Tuning a minibinder against a four helix bundle protein

The target is a four helix bundle protein from a Spirochaetia bacterium, and the sequence shown may be just one of its domains.

Target sequence: MSVPEGKRTESKLEVQTKAKELALYTVTVCGNEKVFPKRDRWVITNRIVSTALTIMEEVDTANDIYVSTKGDFELRRNSQTIALASTAKLLGLIELAYLKYGIEENRMLFWTQLIFDTRELIKKWRQKDKERYCSIE

The site is a helical surface running from target Ala88 to Lys124, with a mix of hydrophobic, polar and charged side chains. A 75-residue minibinder meets it with its first two helices.

Starting binder: MTQDQRDLAARLELALYLRRRMKAKGIKPTEEEKEVIRYNVATYERAVREFEGEEGGPELEAIFRKLKAAAAPLL

Predicted structure:
Amino acid sequence: MSVPEGKRTESKLEVQTKAKELALYTVTVCGNEKVFPKRDRWVITNRIVSTALTIMEEVDTANDIYVSTKGDFELRRNSQTIALASTAKLLGLIELAYLKYGIEENRMLFWTQLIFDTRELIKKWRQKDKERYCSIE
Amino acid sequence: MTQDQRDLAARLELALYLRRRMKAKGIKPTEEEKEVIRYNVATYERAVREFEGEEGGPELEAIFRKLKAAAAPLL
């Protein structure tokens, strides 16, 4: 009730903040040797971290593309699409890690919730951009 | 079901599975962990509500009710 929806400006999009939160959590968990043994880094862990960083990086890239032409919109949308696809990839990877390492269920619930929250924000952002730029040439 | 509805259904099923595993293992959540559970349930409730009135909405609500029921003993 305090801040109307739609008054957010160019500074920090909710999607950027959530993607960074997901990346930070993923890096932190993957660096925890009680969860991810060092010897398995080349098998799963580096891939999980890389995927989470890709989400954050593509969200940032899309946000930094100023749209003045249809070509600009398509580049921005492509980065949003890569970020979105990467959330599904990250989910699959951490589900595999759960089965392999017996990650605690509470951790999995929190981690998958972060992925879900990030994914939903990317979907809504991508849809709003499509509506905003539907007439651009 | 649309792809978005299937996506939510898969997420709900995973959350439900994890809750049932916690109960089967006899896990007693800490107060901080209970807050995660409450947040998770509330977030899925809102997500399911977005599909109210759509063809797949009743299926999503059915899974969510199972999730909520599985969460209650952990709180």
């Amino acid at each position: 009730m305090s801040v109307p929806e739609g008054k957010r400006t160019e500074s920090k999009l909710e999607v950027q903040t959530k993607a960074k939160e997901l990346a930070l959590y993923t890096v932190t968990v993957c660096g925890n040797e009680k969860v991810f043994p060092k010897r398995d880094r080349w098998v799963i862990t580096n891939r999980i971290v890389s995927t989470a960083l890709t989400i954050m990086e593509e969200v940032d890239t899309a946000n930094d593309i100023y749209v003045s032409t249809k070509g600009d919109f398509e580049l921005r949308r492509n980065s949003q699409t890569i970020a979105l696809a990467s959330t599904a990839k990250l989910l699959g990877l951490i589900e595999l890690a759960y089965l392999k390492y017996g990650i605690e269920e509470n951790r999995m619930l929190f981690w998958t919730q972060l992925i879900f929250d990030t994914r939903e924000l990317i979907k809504k952002w991508r849809q709003k951009d499509k509506e905003r730029y539907c007439s651009i040439e | 079901m649309t792809q978005d509805q299937r996506d939510l259904a898969a997420r709900l099923e995973l959350a439900l599975y994890l809750r049932r595993r916690m109960k089967a293992k006899g896990i007693k959540p800490t107060e901080e962990e209970k807050e995660v559970i409450r947040y998770n349930v509330a977030t899925y409730e809102r997500a399911v509500r977005e599909f109210e009135g759509e063809e797949g909405g009743p299926e999503l609500e059915a899974i969510f009710r199972k999730l909520k029921a599985a969460a209650a003993p952990l709180l």

Every mutation is in the binder, and each mutant is built on and compared with the running best, initially this starting design. All structures and binding effects here are computed, and only experiments could confirm them.

What happens when helix 1 receives p.Leu18Phe and p.Arg21His?

Result: The pair is predicted to weaken binding greatly. Binder Leu18 lies against target Tyr98, Glu105, Met108 and Leu109, while binder Arg21 forms a salt bridge with Glu105. The mutant has no reliable pose. A rigid ring may crowd the leucine's space, and mostly uncharged histidine would probably give up the salt bridge.

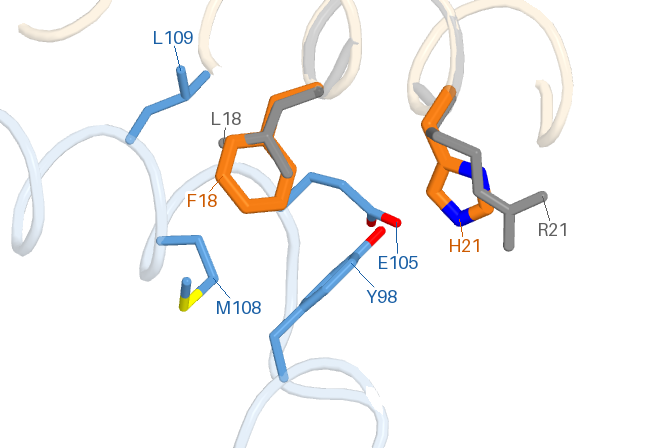
p.Leu18Phe and p.Arg21His overlaid on the earlier pose near target Tyr98, Glu105, Met108 and Leu109, with old side chains gray, new ones orange and target residues blue. In every panel, a dashed line is a polar contact in that particular model; the text goes by what most predictions agree on, which may be fewer bonds.

How does helix 1 respond to p.Ala15Leu with p.Tyr17Asn?

Result: These mutations are expected to hurt badly. Binder Ala15 only grazes target Leu109, and binder Tyr17 rests on target Tyr98. The mutant cannot be placed with confidence. Leucine adds bulk and asparagine tends to destabilize helices, so either could be responsible.

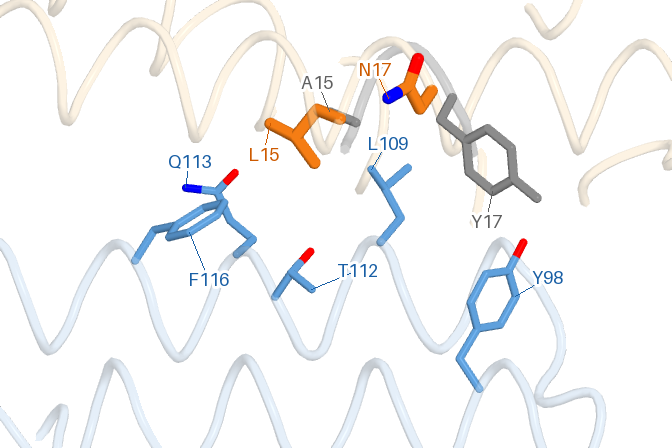
p.Ala15Leu and p.Tyr17Asn with target Tyr98, Leu109, Thr112, Gln113 and Phe116.

What do p.Asn40Leu and p.Thr43Tyr do in helix 2?

Result: The combination is predicted to be strongly deleterious. Binder Asn40 hydrogen-bonds to target Gln113, and binder Thr43 touches Gln113 and Phe116. Leucine cannot make that bond and tyrosine may be too large, but without a dependable pose these remain guesses.

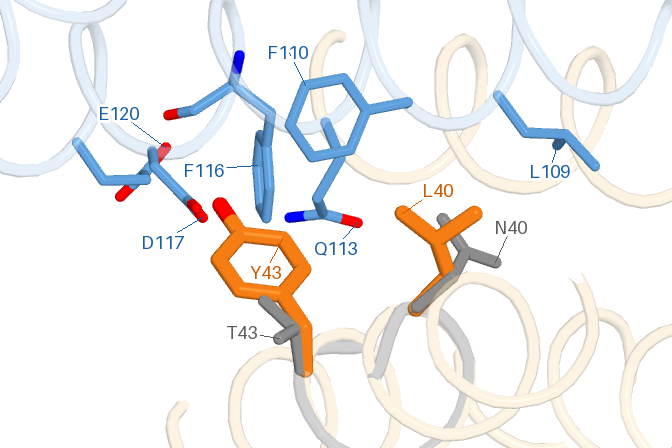
p.Asn40Leu and p.Thr43Tyr overlaid on the earlier pose near target Gln113, Phe116 and Asp117.

What about p.Leu18Ile in helix 1 with p.Thr43Ser in helix 2?

Result: This mutant is predicted to strengthen binding greatly, and it becomes the running best. Binder Ile18 keeps target Glu105, Met108 and Leu109 but lets go of Tyr98. Binder Ser43 makes no lasting contact, giving up the threonine's hold on Gln113 and Phe116. The pose shifts, and binder Arg11 gains a hydrogen bond to target Gln113 and a salt bridge with Asp117. The reshaped side chains may let the helices settle better, though neither mutation can be credited alone.

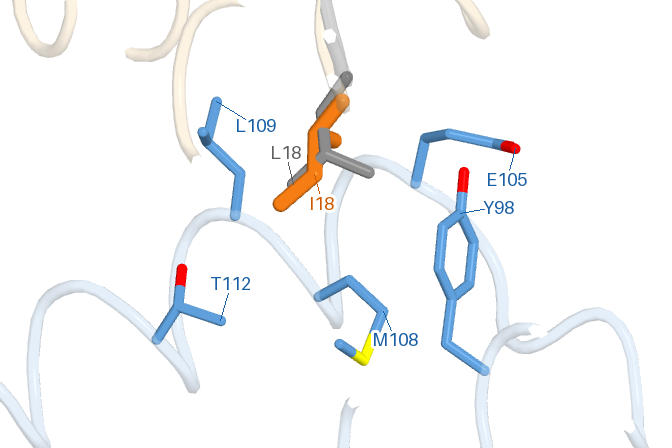
p.Leu18Ile with target Tyr98, Glu105, Met108, Leu109 and Thr112.

With those two carried forward, how do p.Arg11Glu and p.Leu14Trp fare in helix 1?

Result: They are expected to hurt. Binder position 11 trades target Gln113, Phe116 and Asp117 for Leu91 and a salt bridge with Arg119. Binder Trp14 keeps target Glu95 and reaches Met108, but loses the leucine's contacts with Leu91 and Thr112. The large ring may displace the helix, as the pose moves and binder Asp4 loses its salt bridge with target Lys123.

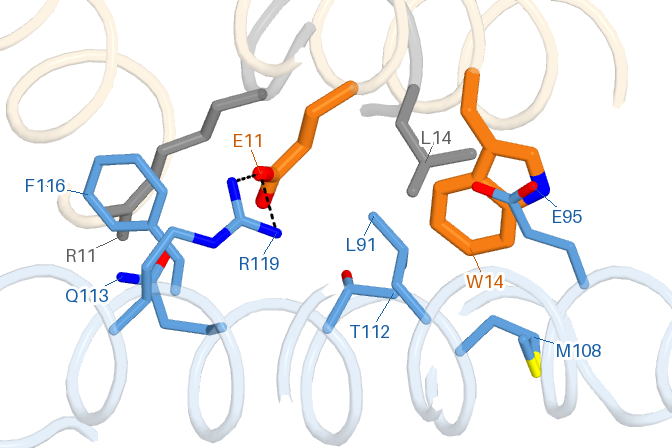
p.Leu14Trp and p.Arg11Glu with target Leu91, Glu95, Met108, Phe116 and Arg119.

What is the effect of p.Leu14Phe in helix 1 and p.Glu45Gln in helix 2?

Result: Binding is predicted to weaken sharply. Binder Phe14 stays on target Glu95 but swaps Leu91 and Thr112 for Tyr98 and Met108, and the pose shifts. Binder position 45 has no steady contact before or after. That points to a poorly fitting ring at 14, although removing a negative charge could also matter.

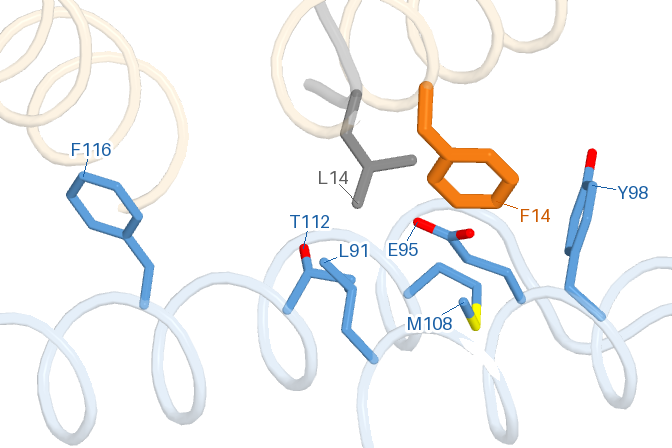
p.Leu14Phe with target Leu91, Glu95, Tyr98, Met108 and Thr112.

How about p.Ala15Leu in helix 1, this time with p.Glu33Asp in helix 2?

Result: The pair is predicted to be deleterious. Binder Leu15, like the alanine, merely brushes the target, so its bulk buys little. The shorter binder Asp33 gains a hydrogen bond to target Asn106 but no longer reaches Leu109. The shifted pose also brings binder Arg11 near target Arg119, where like charges may repel.

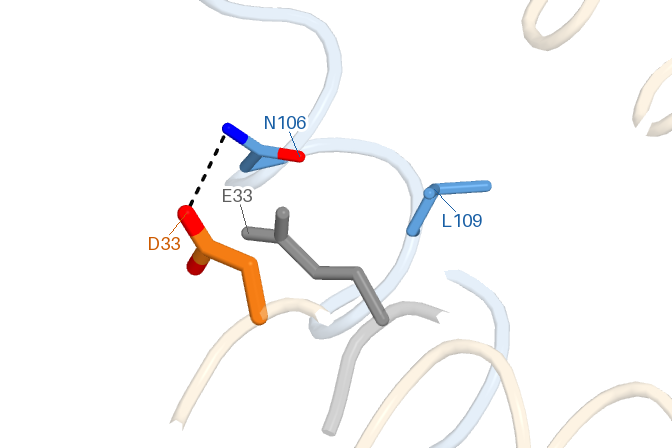
p.Glu33Asp with target Asn106 and Leu109.

What follows from p.Tyr17Phe in helix 1 and p.Glu33Gln in helix 2?

Result: This mutant is expected to hurt considerably. Binder Phe17, lacking the hydroxyl, keeps target Tyr98 and adds Leu99. Uncharged binder Gln33 hydrogen-bonds to target Asn106 but leaves Leu109. The pose shifts and binder Asp4 parts from target Lys123, yet the local contacts do not explain so large an effect.

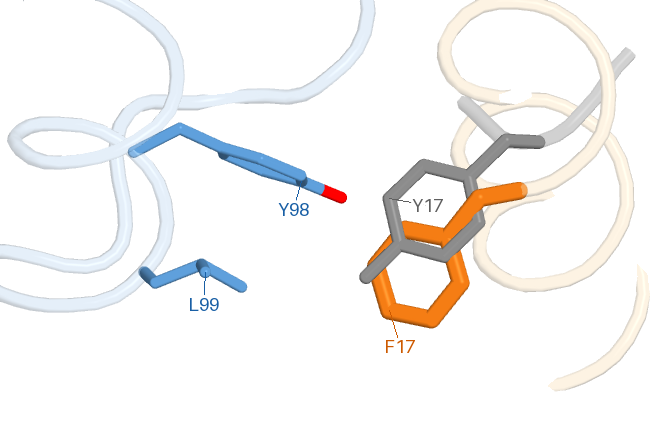
p.Tyr17Phe with target Tyr98 and Leu99.

What do p.Gln3Arg in helix 1 and p.Ile27Glu in the following loop bring?

Result: They are predicted to weaken binding severely. Binder Gln3 skims target Arg119 and Lys123, whereas Arg3 makes no stable contact. Binder Ile27 lightly touches target Glu105, and Glu27 puts a negative charge beside it. The binder adopts a different pose, plausibly because both mutations introduce charges matching those nearby on the target.

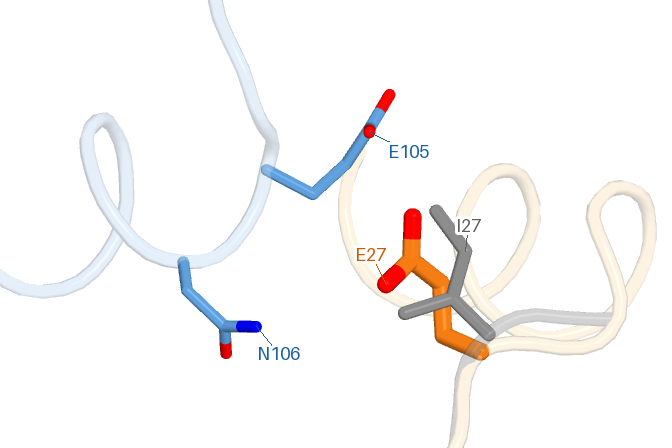
p.Ile27Glu with target Glu105 and Asn106.

What if charges are reversed by p.Arg21Asp in helix 1 and p.Glu33Lys in helix 2?

Result: The reversals are predicted to be highly deleterious. Binder Arg21 hydrogen-bonds to target Tyr98 and lies against Glu105, while binder Glu33 touches target Asn106 and Leu109. No trustworthy pose emerges. Aspartate would probably be repelled by Glu105, and the lysine's share is unclear.

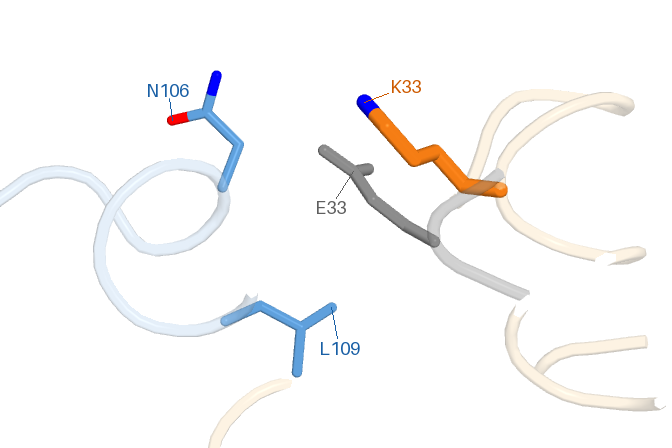
p.Glu33Lys overlaid on the earlier pose near target Asn106 and Leu109.

How does helix 1 take p.Asp7Asn with p.Leu14Val?

Result: A large loss of binding is predicted. Binder Asp7 forms salt bridges with target Arg119 and Lys123, which neutral asparagine cannot do. Valine may be too short to cover target Leu91, Glu95 and Thr112 as binder Leu14 does. The mutant's placement is too uncertain to check either idea.

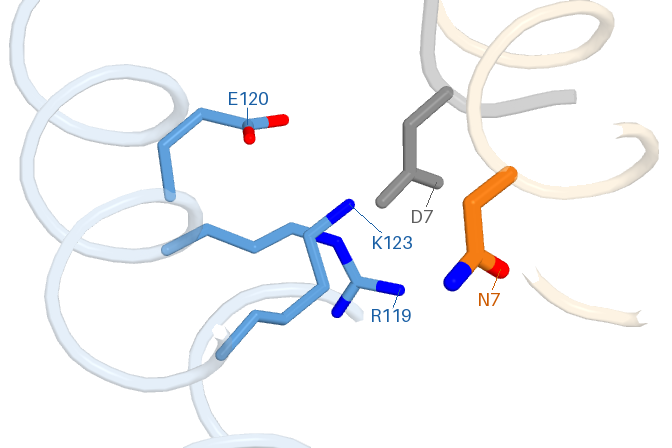
p.Asp7Asn overlaid on the earlier pose near target Arg119, Glu120 and Lys123.

What comes of p.Arg11Ser and p.Leu14His in helix 1?

Result: Together they are expected to hurt. Binder Ser11 scarcely reaches target Leu91 and Phe116, and the arginine's bonds to Gln113 and Asp117 disappear as the pose shifts. Binder His14 keeps target Leu91, Glu95 and Thr112, but is more polar than leucine. Both changes may leave hydrophobic surface poorly covered.

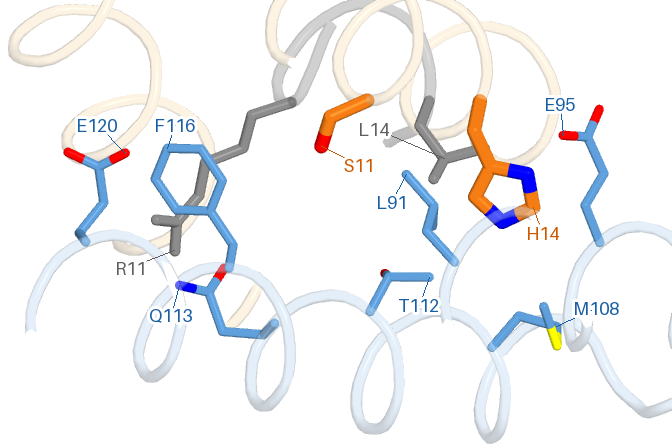
p.Leu14His and p.Arg11Ser with target Leu91, Glu95, Thr112, Gln113 and Phe116.

Where do p.Tyr17Leu in helix 1 and p.Asn40Phe in helix 2 lead?

Result: The mutant is predicted to weaken binding markedly. It removes the binder ring resting on target Tyr98 and the binder amide bonded to target Gln113. With no credible pose to inspect, the cause stays unresolved.

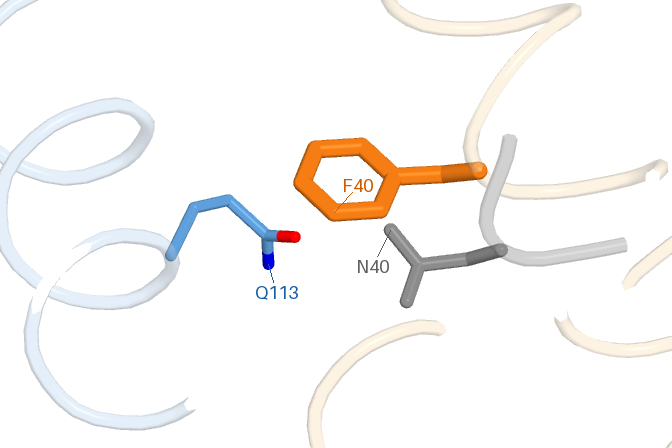
p.Asn40Phe overlaid on the earlier pose near target Gln113.

What happens with p.Arg11Phe in helix 1 and p.Asn40Gln in helix 2?

Result: This pair is predicted to be beneficial and becomes the running best. Binder Phe11 gives up the bonds to target Gln113 and Asp117, and nestles among Leu91, Ile115, Phe116 and Arg119. A ring probably covers this largely hydrophobic patch better than arginine, glutamate or serine. The longer binder Gln40 hydrogen-bonds to target Thr112 while leaning on Gln113. In the shifted pose, binder Asp4 takes over from Asp7 in pairing with target Arg119, and binder Leu8 regains Phe116. The two mutations' contributions cannot be separated.

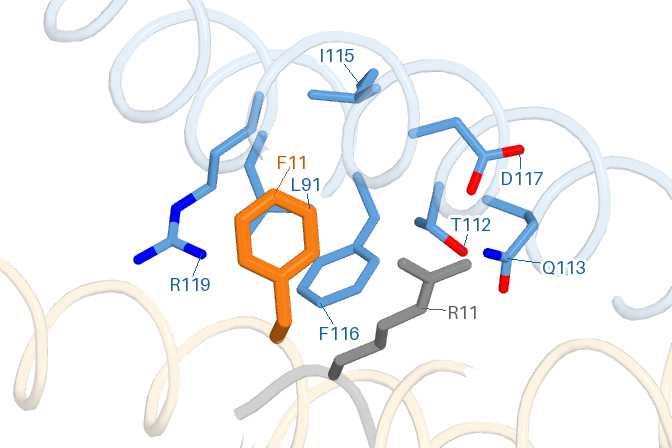
p.Arg11Phe with target Leu91, Ile115, Phe116, Asp117 and Arg119.

On that background, what do p.Leu14Ile and p.Tyr17Gln do in helix 1?

Result: They are predicted to be roughly neutral, so the running best stands. Binder Ile14 keeps target Leu91 and Glu95 but loses Tyr98. Binder Gln17 only grazes target Tyr98 and Leu99, where the tyrosine sat firmly. New contacts, from binder Arg21 to target Tyr98 and binder Val36 to target Leu109, may compensate.

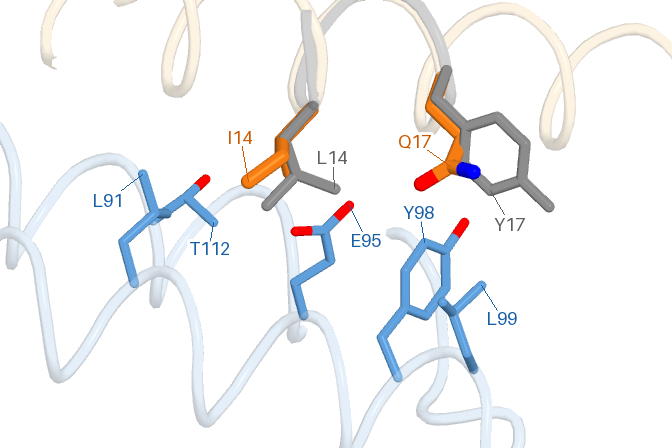
p.Leu14Ile and p.Tyr17Gln with target Leu91, Glu95, Tyr98 and Leu99.

How does helix 2 respond to p.Gln40Phe with p.Tyr44Leu?

Result: Little change in binding is expected, and neither mutation is kept. Binder Phe40 exchanges the hydrogen bond to target Thr112 for packing against Thr112, Gln113 and Phe116. Binder Leu44 touches Phe116 as the tyrosine did, while binder Ser43 loses the hydrogen bond it now has to Gln113. Added packing may offset the lost bonds. Phenylalanine at 40 also appeared in a far poorer mutant, so its effect seems to depend on context.

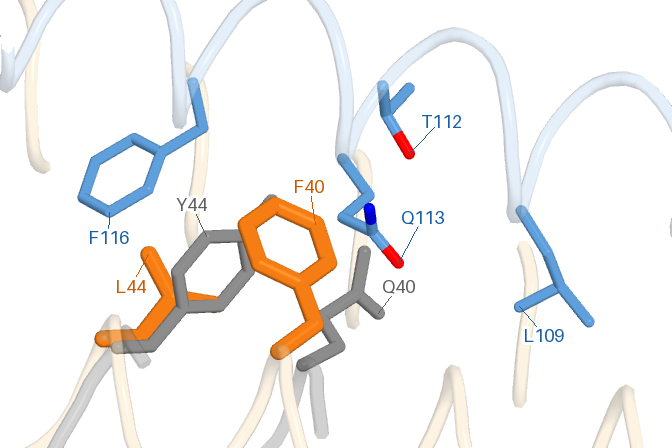
p.Gln40Phe and p.Tyr44Leu with target Leu109, Thr112, Gln113 and Phe116.

The best design overall carries p.Arg11Phe, p.Leu18Ile, p.Asn40Gln and p.Thr43Ser. It is predicted to bind far more strongly than the starting design, with a confidently modelled interface.

Final binder: MTQDQRDLAAFLELALYIRRRMKAKGIKPTEEEKEVIRYQVASYERAVREFEGEEGGPELEAIFRKLKAAAAPLL

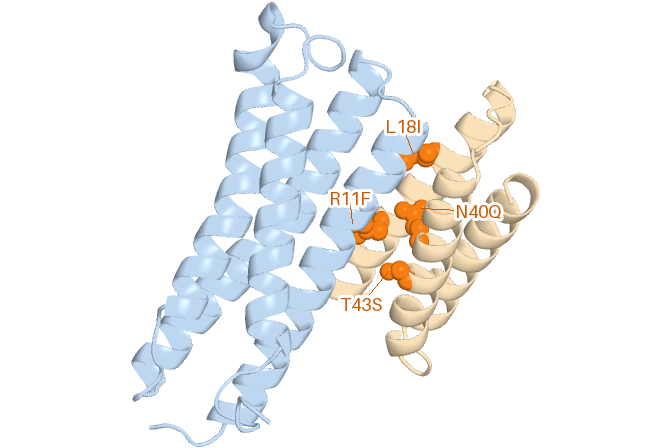
The whole final complex, with the target pale blue, the binder pale orange and side chains that differ from the start as orange spheres.

What does this target want from a binder? Every mutation came with a partner, so lessons about single positions are inferences. The predictions favor a hydrophobic core along helix 1: an aromatic ring at binder position 11 against target Leu91, Ile115 and Phe116, leucine or isoleucine at 14 near Leu91 and Glu95, and isoleucine at 18 against Met108 and Leu109. Binder Leu8, Tyr44 and Ala47 also surround target Phe116. Binder Tyr17 covers target Tyr98 and Leu99, though glutamine there is tolerated in one pairing.

Around that core, the predictions favor a small serine at binder 43 by target Gln113 and glutamine at 40 by Thr112, with phenylalanine a possible alternative at 40. They also favor acidic residues early in helix 1 facing target Arg119 and Lys123, basic ones at binder 21 and 25 beside target Glu105, and keeping binder Glu33 by target Asn106. The features to avoid, judging from mutants predicted to bind less well, are rings at binder 14, 18 or 43, valine at 14, extra bulk at 15, glutamate or serine at 11, and negative charge next to target Glu105.